# Designing a nanobody against a Vibrio cupin domain protein

An arginine in a loop of the target, a cupin domain-containing protein from Vibrio, is the most distinctive residue of this site. Its long, positively charged side chain can accept packing, donate hydrogen bonds and form salt bridges, and the starting nanobody (VHH) engages it in all these ways. Every structure and binding outcome here is a computer prediction, not a measurement.

Target sequence: MLTDEFLHNLEQADLRESYEGIRYASFDFGGGFTQGYMLFEPQKVLPKFSFHQSISLLILEGHAELTIDQHNHLLRASDLYVIPADKVFSLENVSGKYRLKILLTSEQPIDFGIRWIH

Starting binder: QVQLVESGGGLVQAGGSLRLSCAASGFTFSESITWWYRQAPGKEREWVAAILNTNDRTWYADSVKGRFTISRDNAKNTVYLQMNSLKPEDTAVYYCNVQLYNDDGSYDDYWGQGTQVTVSA

The predicted pose of the binder on its target:
């Protein structure tokens, strides 16, 4: 076990742009789970996605509309939402001013590469 | 100084209506989201409705959809909650709230003092 792998600062993470104005970094610490950090510029929309595993979303900063199963959920700092496996969802930073920062957790690596789900 | 002041509460019979107001000051109202929450005696505070003051997008808890309508008047820095078809279960202190973010990414929650709504059977 590498001690250098235990401490991470999300504000210093090497984020890569997955979509215009949406950046993501993934961290795999071993031990059966992965965490990701997602950053949306104001008003940016992550289009429809689904994964074969459950994903938990923790809002660290900002305001998000999560759309899942025809329901719209307004999320704010400290809100936690668990998206079940195989559910189609989308996510919008509804603020015209604030960035949206989200911590993701999953049992498997989370890849928000350039792809779209119909 | 950020300040939120609720008003418009009172005693009303089941089936009646009330309109609550949340007057805001000390921040840029048009860039914010206003939330309404309520807390009944012996229960946890629960979310009721929200409005994006930029463009009138609205969200409602399932328990109030179709009965409550949230609106805003940016010229008066005020949010309204129109409550129709009131039920005894709507009896609570109603609070408005804003969550504002600072330039460094920190945030503050601001709450009003609340306004009592009592719905008699």

Residues are numbered sequentially along each chain, not by an antibody scheme. The arginine is target R76. The site also includes target loop residues such as G62, H63 and Y98, and strands bearing the hydrophobic L74 and the acidic E65 and E92.

Trial 1. Computed ranking places Y101->L, in CDR3, below the starting design. The tyrosine lies against target E61, G62, H63, A77 and Y98, hydrogen bonds to the G62 backbone, and bonds to Y98 through its own backbone. Leucine keeps only the packing with Y98, which suggests that a small aliphatic group cannot span these loops as the phenol ring does.

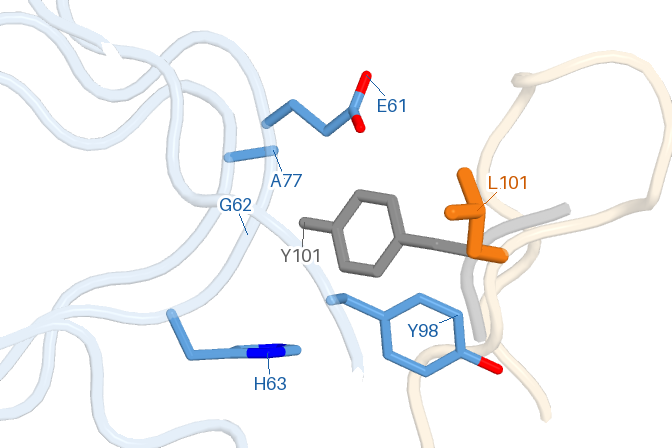
Y101->L with target E61, G62, H63, A77 and Y98, showing the old side chain in gray, the new in orange and the target residues in blue. These views use one predicted model apiece and draw its polar contacts as dashes; only those that persist from model to model count as bonds in the text.

Trial 2. The thing to know about W59->Q, in CDR2, is that it greatly weakens the predicted interaction. Tryptophan donates a hydrogen bond to target E65 and rests on target L74. The glutamine variant cannot be placed reliably on the target, so its contacts are unknown. Glutamine can also donate hydrogen bonds, so the missing ring is the likelier cause.

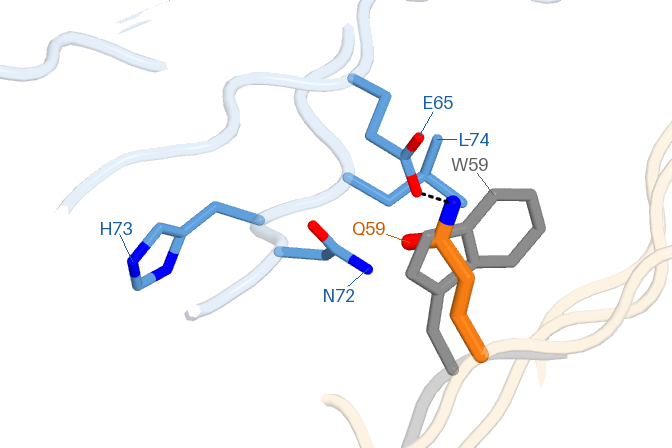
W59->Q with target E65, N72, H73 and L74.

Trial 3. Were the binder to take on Q99->Y in CDR3, the expected result would be little change in binding. Tyrosine leans on target R76 as glutamine does, while the salt bridge from binder D109 to R76 disappears. The ring seems to fit without adding a new kind of contact, and the mutation is not kept.

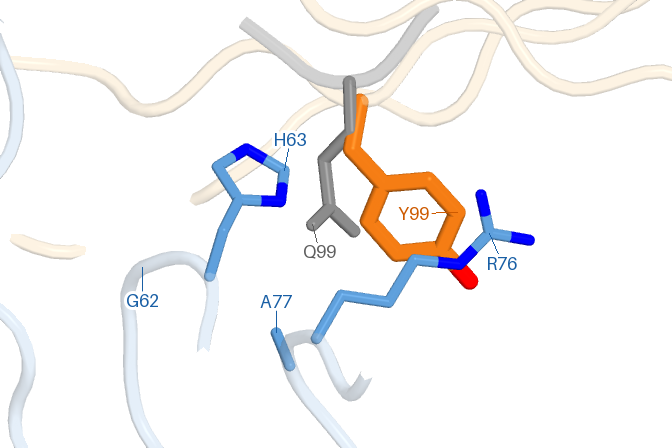
Q99->Y with target G62, H63, R76 and A77.

Trial 4. In the R57->I variant, the modelled interaction is severely weakened. This CDR2 arginine forms salt bridges with target E65 and E92, and with isoleucine no dependable bound arrangement emerges. A reasonable inference is that these carboxylates need a positive partner, which a hydrocarbon side chain cannot supply.

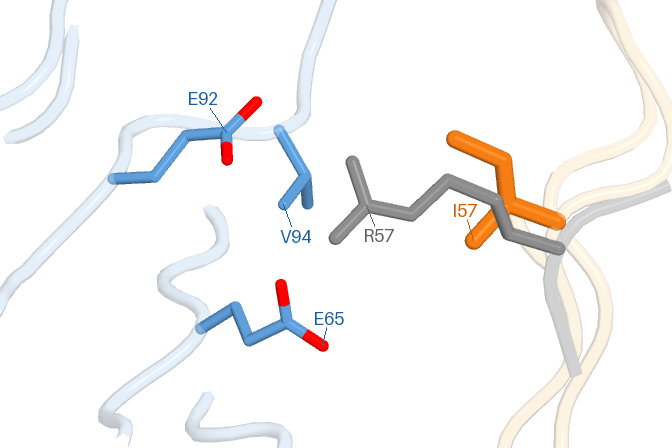
R57->I with target E65, E92 and V94.

Trial 5. The W59->Y substitution enhances predicted affinity. Tyrosine retains the hydrogen bond to target E65 and the contact with L74, and adds packing against E65 and N72. Elsewhere, binder L52 meets target V94, while binder I33 leaves target L74. The phenol may suit these strands better than the bulkier indole in this setting. This variant becomes the best design so far.

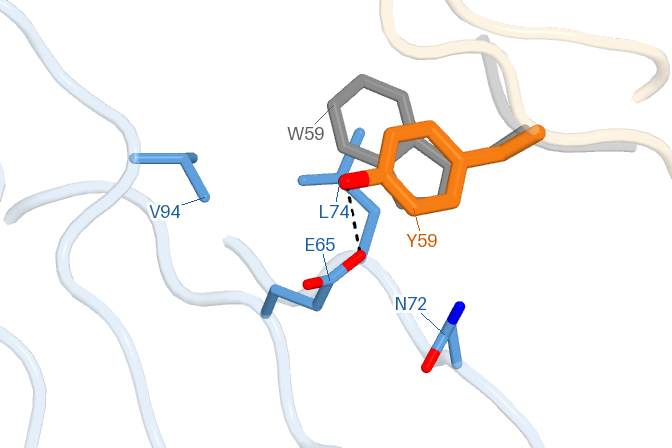
W59->Y with target E65, N72, L74 and V94.

Trial 6. For the Q99->D variant, the computed strength of binding grows. In the best design so far, glutamine hydrogen bonds to target H63 and lies against R76. Aspartate keeps both contacts, adds a salt bridge to R76 and packs against H63, although binder W35 loses its contact with that histidine. Since uncharged tyrosine brings no gain here, charge pairing is the likely benefit. D99 is carried forward with Y59.

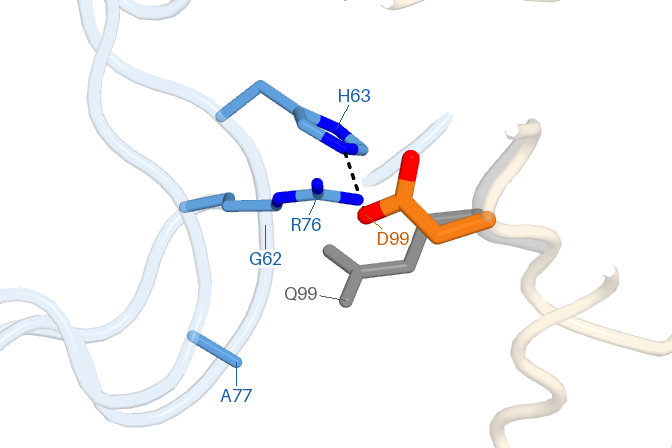
Q99->D with target G62, H63, R76 and A77.

Trial 7. Modelling of F29->N, in CDR1, places it above the best design so far. Neither side chain makes a lasting contact with the target, so the effect appears indirect. Binder E31 trades its salt bridge with target K97 for hydrogen bonds to S95 and the G96 backbone, plus packing against S95. Binder L52 loses contact with target L74, as does binder Y101 with target E61. CDR1 may be settling differently, though the contacts do not establish why this helps. N29 is kept.

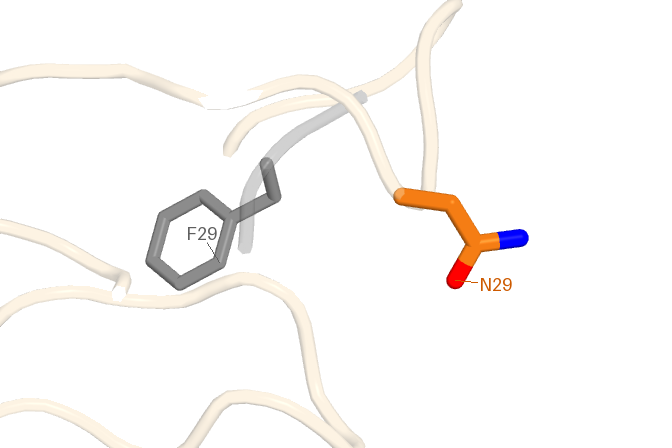
F29->N, with the old binder laid onto the new pose and no target residue near enough to draw.

Trial 8. The point about N53->S, in CDR2, is that it leaves the predicted interaction much as it is. Neither residue engages the target steadily, which probably explains the tolerance. Binder E31 gains a hydrogen bond to the backbone of target K97, and binder L52 regains target L74, without evident benefit. N53 stays.

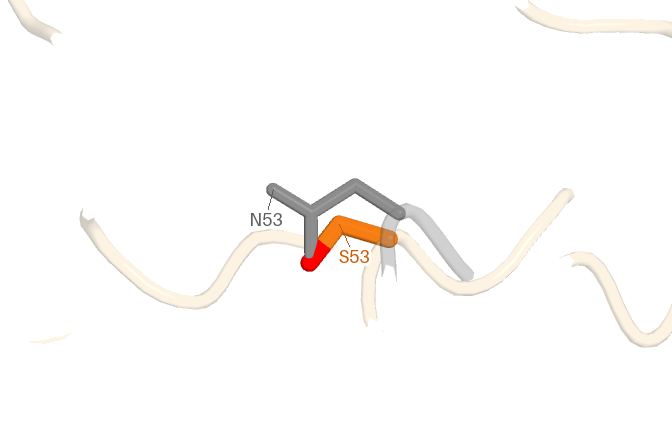
N53->S, with no target residue near enough to draw.

Trial 9. Were the binder to adopt L52->T in CDR2, the result would be a large loss of predicted binding. Leucine sits against target V94, which the shorter, more polar threonine only grazes. Binder T54 gains a hydrogen bond to the V94 backbone, but binder E31 loses its hold on target S95 and G96. Both the lost hydrophobic contact and the disturbance further along this target loop may contribute.

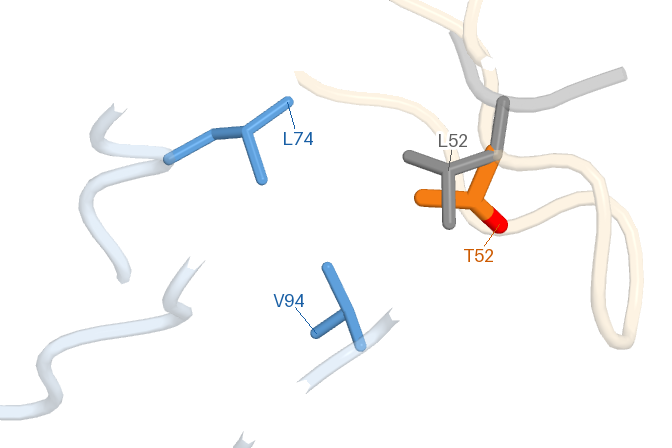
L52->T with target L74 and V94.

Trial 10. In the S106->N variant, the computed interaction is weakened. Serine and asparagine alike only brush target E61 from this CDR3 position, and the one other change is a new contact between binder L52 and target L74. The contacts do not explain the loss, and serine remains.

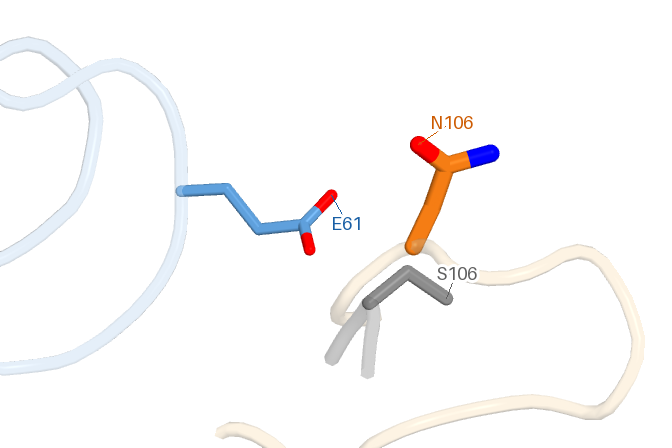
S106->N with target E61.

Trial 11. The Y59->V substitution reduces expected affinity. Tyrosine hydrogen bonds to target E65 and covers E65, N72 and L74, whereas valine scarcely reaches E65 and L74. A hydrogen bond appears between binder D62 and target H71, but it apparently cannot make up for the missing ring and hydroxyl.

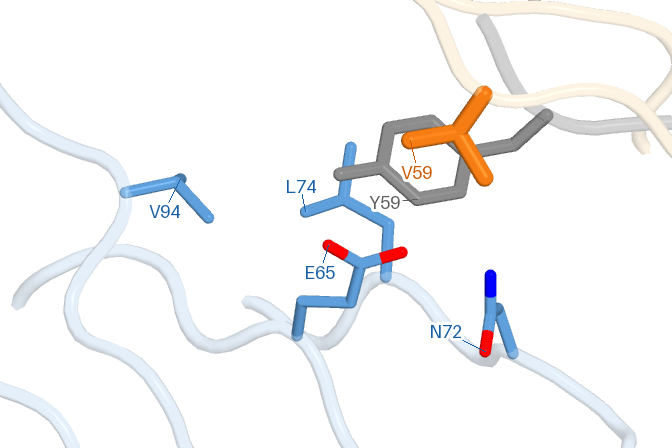
Y59->V with target E65, N72, L74 and V94.

Trial 12. For the G105->F variant, the predicted strength of binding shrinks sharply. This CDR3 glycine makes only glancing contact with target E61 and Y98. Phenylalanine packs against Y98, and binder I33 and L52 gain contact with target L74. However, binder E31 leaves target Y98, and binder Y107 loses its hydrogen bond to the backbone of target G62. The ring may crowd its neighbours, or the loop may need a backbone shape that glycine adopts most easily.

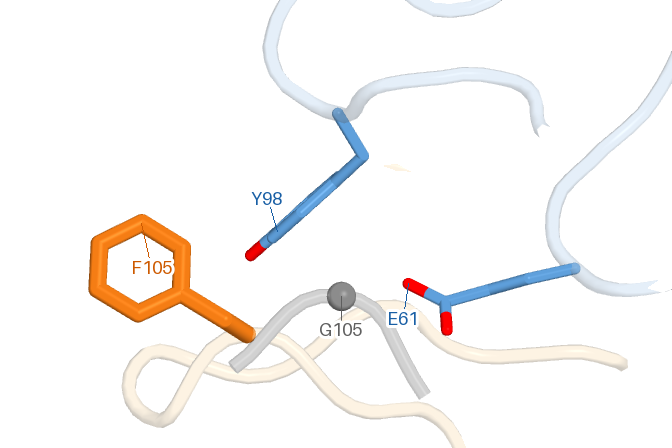
G105->F with target E61 and Y98.

Trial 13. Computed ranking puts N97->D, in CDR3, about level with the best design so far. The hydrogen bond to target R76 becomes a salt bridge, and binder E31 gains a bond to the backbone of target K97. Because binder D99 and D109 already pair with R76, another carboxylate may offer too little to outweigh the cost of shedding its water. The binder keeps N97.

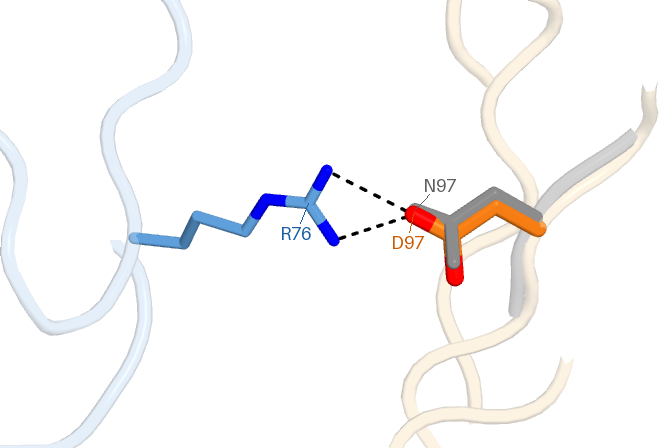
N97->D with target R76.

Trial 14. The thing to know about Y101->I is that it greatly weakens the modelled interaction. In the best design so far, tyrosine hydrogen bonds to the side chain and backbone of target H63 and packs against H63 and Y98. Isoleucine preserves the packing but loses the bonds. Binder Y107 also lets go of target G62, and binder E31 of target Y98. Together with the leucine result, this suggests that hydrophobic contact alone is insufficient here.

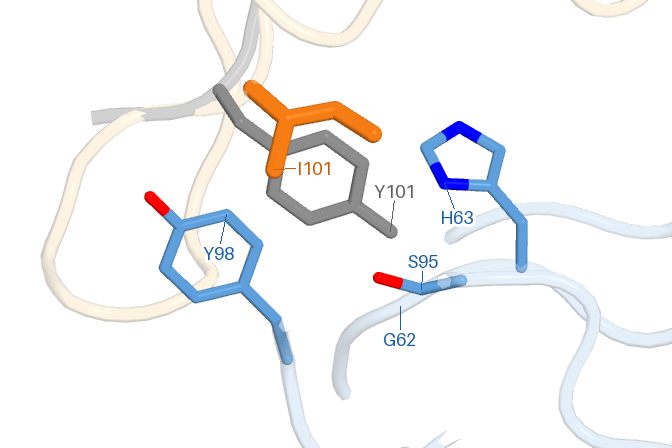
Y101->I with target G62, H63, S95 and Y98.

Trial 15. Were the binder to take on Y59->W, the predicted result would be essentially no change in binding. Tryptophan keeps the hydrogen bond to target E65 and the contact with L74, and exchanges packing against E65 and N72 for V94. Binder L52 loses target V94, while binder D62 bonds to target H71. The advantage of tyrosine in trial 5 thus seems to depend on the rest of the binder, which has since changed at positions 29 and 99. Y59 is retained.

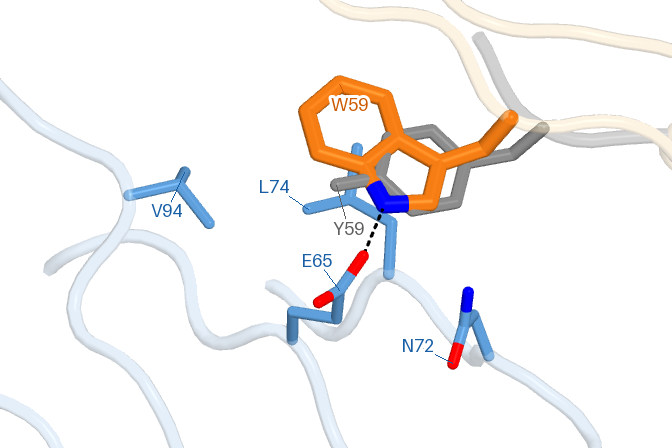
Y59->W with target E65, N72, L74 and V94.

Trial 16. In the Y59->T variant, the interaction is predicted to weaken. Threonine still meets target L74, but loses the hydrogen bond to E65 and the packing against E65 and N72. A hydroxyl by itself appears inadequate, probably because it needs the length of the ring to reach the carboxylate.

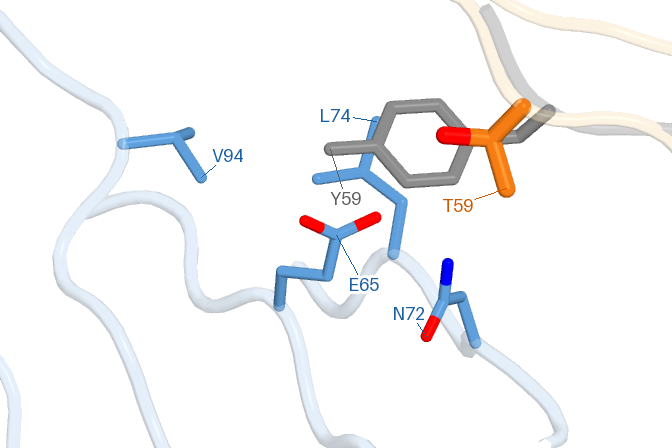
Y59->T with target E65, N72, L74 and V94.

Trial 17. The Y59->E substitution lowers computed affinity. Glutamate maintains contact with target L74, but gives up N72 and places a negative charge near target E65, where tyrosine offers a hydrogen bond. Repulsion plausibly contributes, although the uncharged valine, threonine and glutamine variants suggest that losing the ring is already costly.

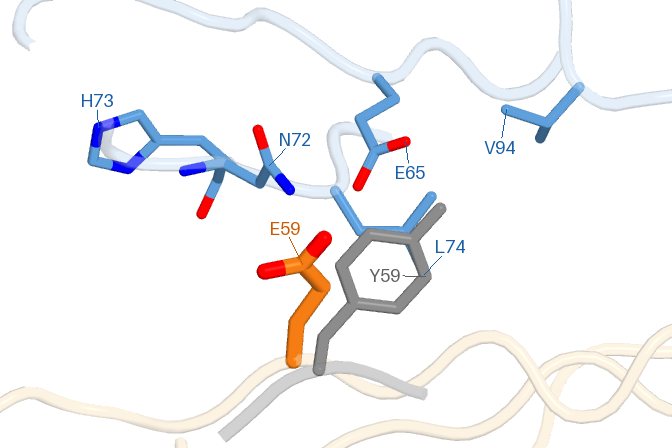
Y59->E with target E65, N72, H73, L74 and V94.

The best design overall is F29->N/W59->Y/Q99->D, reached in trial 7. Its predicted binding is far better than that of the starting design, and its interface is modelled with confidence.

Final binder: QVQLVESGGGLVQAGGSLRLSCAASGFTNSESITWWYRQAPGKEREWVAAILNTNDRTYYADSVKGRFTISRDNAKNTVYLQMNSLKPEDTAVYYCNVDLYNDDGSYDDYWGQGTQVTVSA

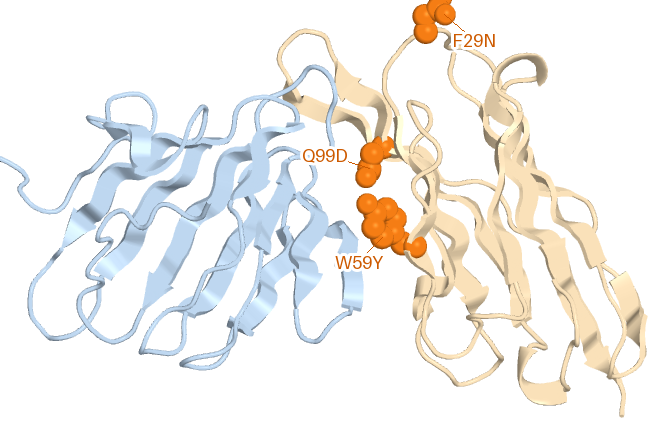
The whole final complex, with the target in pale blue, the binder in pale orange and the side chains of F29->N/W59->Y/Q99->D as orange spheres.

The predictions favor a binder that surrounds target R76 with complementary groups: aspartates at 99 and 109 for salt bridges, Y37 and N97 for hydrogen bonds, and W35 for packing. Facing the target's strands, they favor arginine at binder position 57 to pair with E65 and E92, and an aromatic hydrogen bond donor at 59, tyrosine or tryptophan, to reach E65 while covering L74. Along the target's loops, they favor binder Y101 bonded to H63 and binder L52 against V94, with asparagine preferred over phenylalanine at binder position 29, outside the direct contacts. Binder E31 and Y107 also bond to these loops, though their importance, like that of W35, Y37 and D109, is untested by mutation.

The changes to avoid, by the same predictions, are isoleucine in place of the charge at binder position 57, nonaromatic residues at 59, aliphatic residues at 101, a short polar residue at 52, a bulky ring in place of G105, and asparagine at 106. Once target R76 has its acidic partners, a further negative charge at binder position 97 brings no expected gain.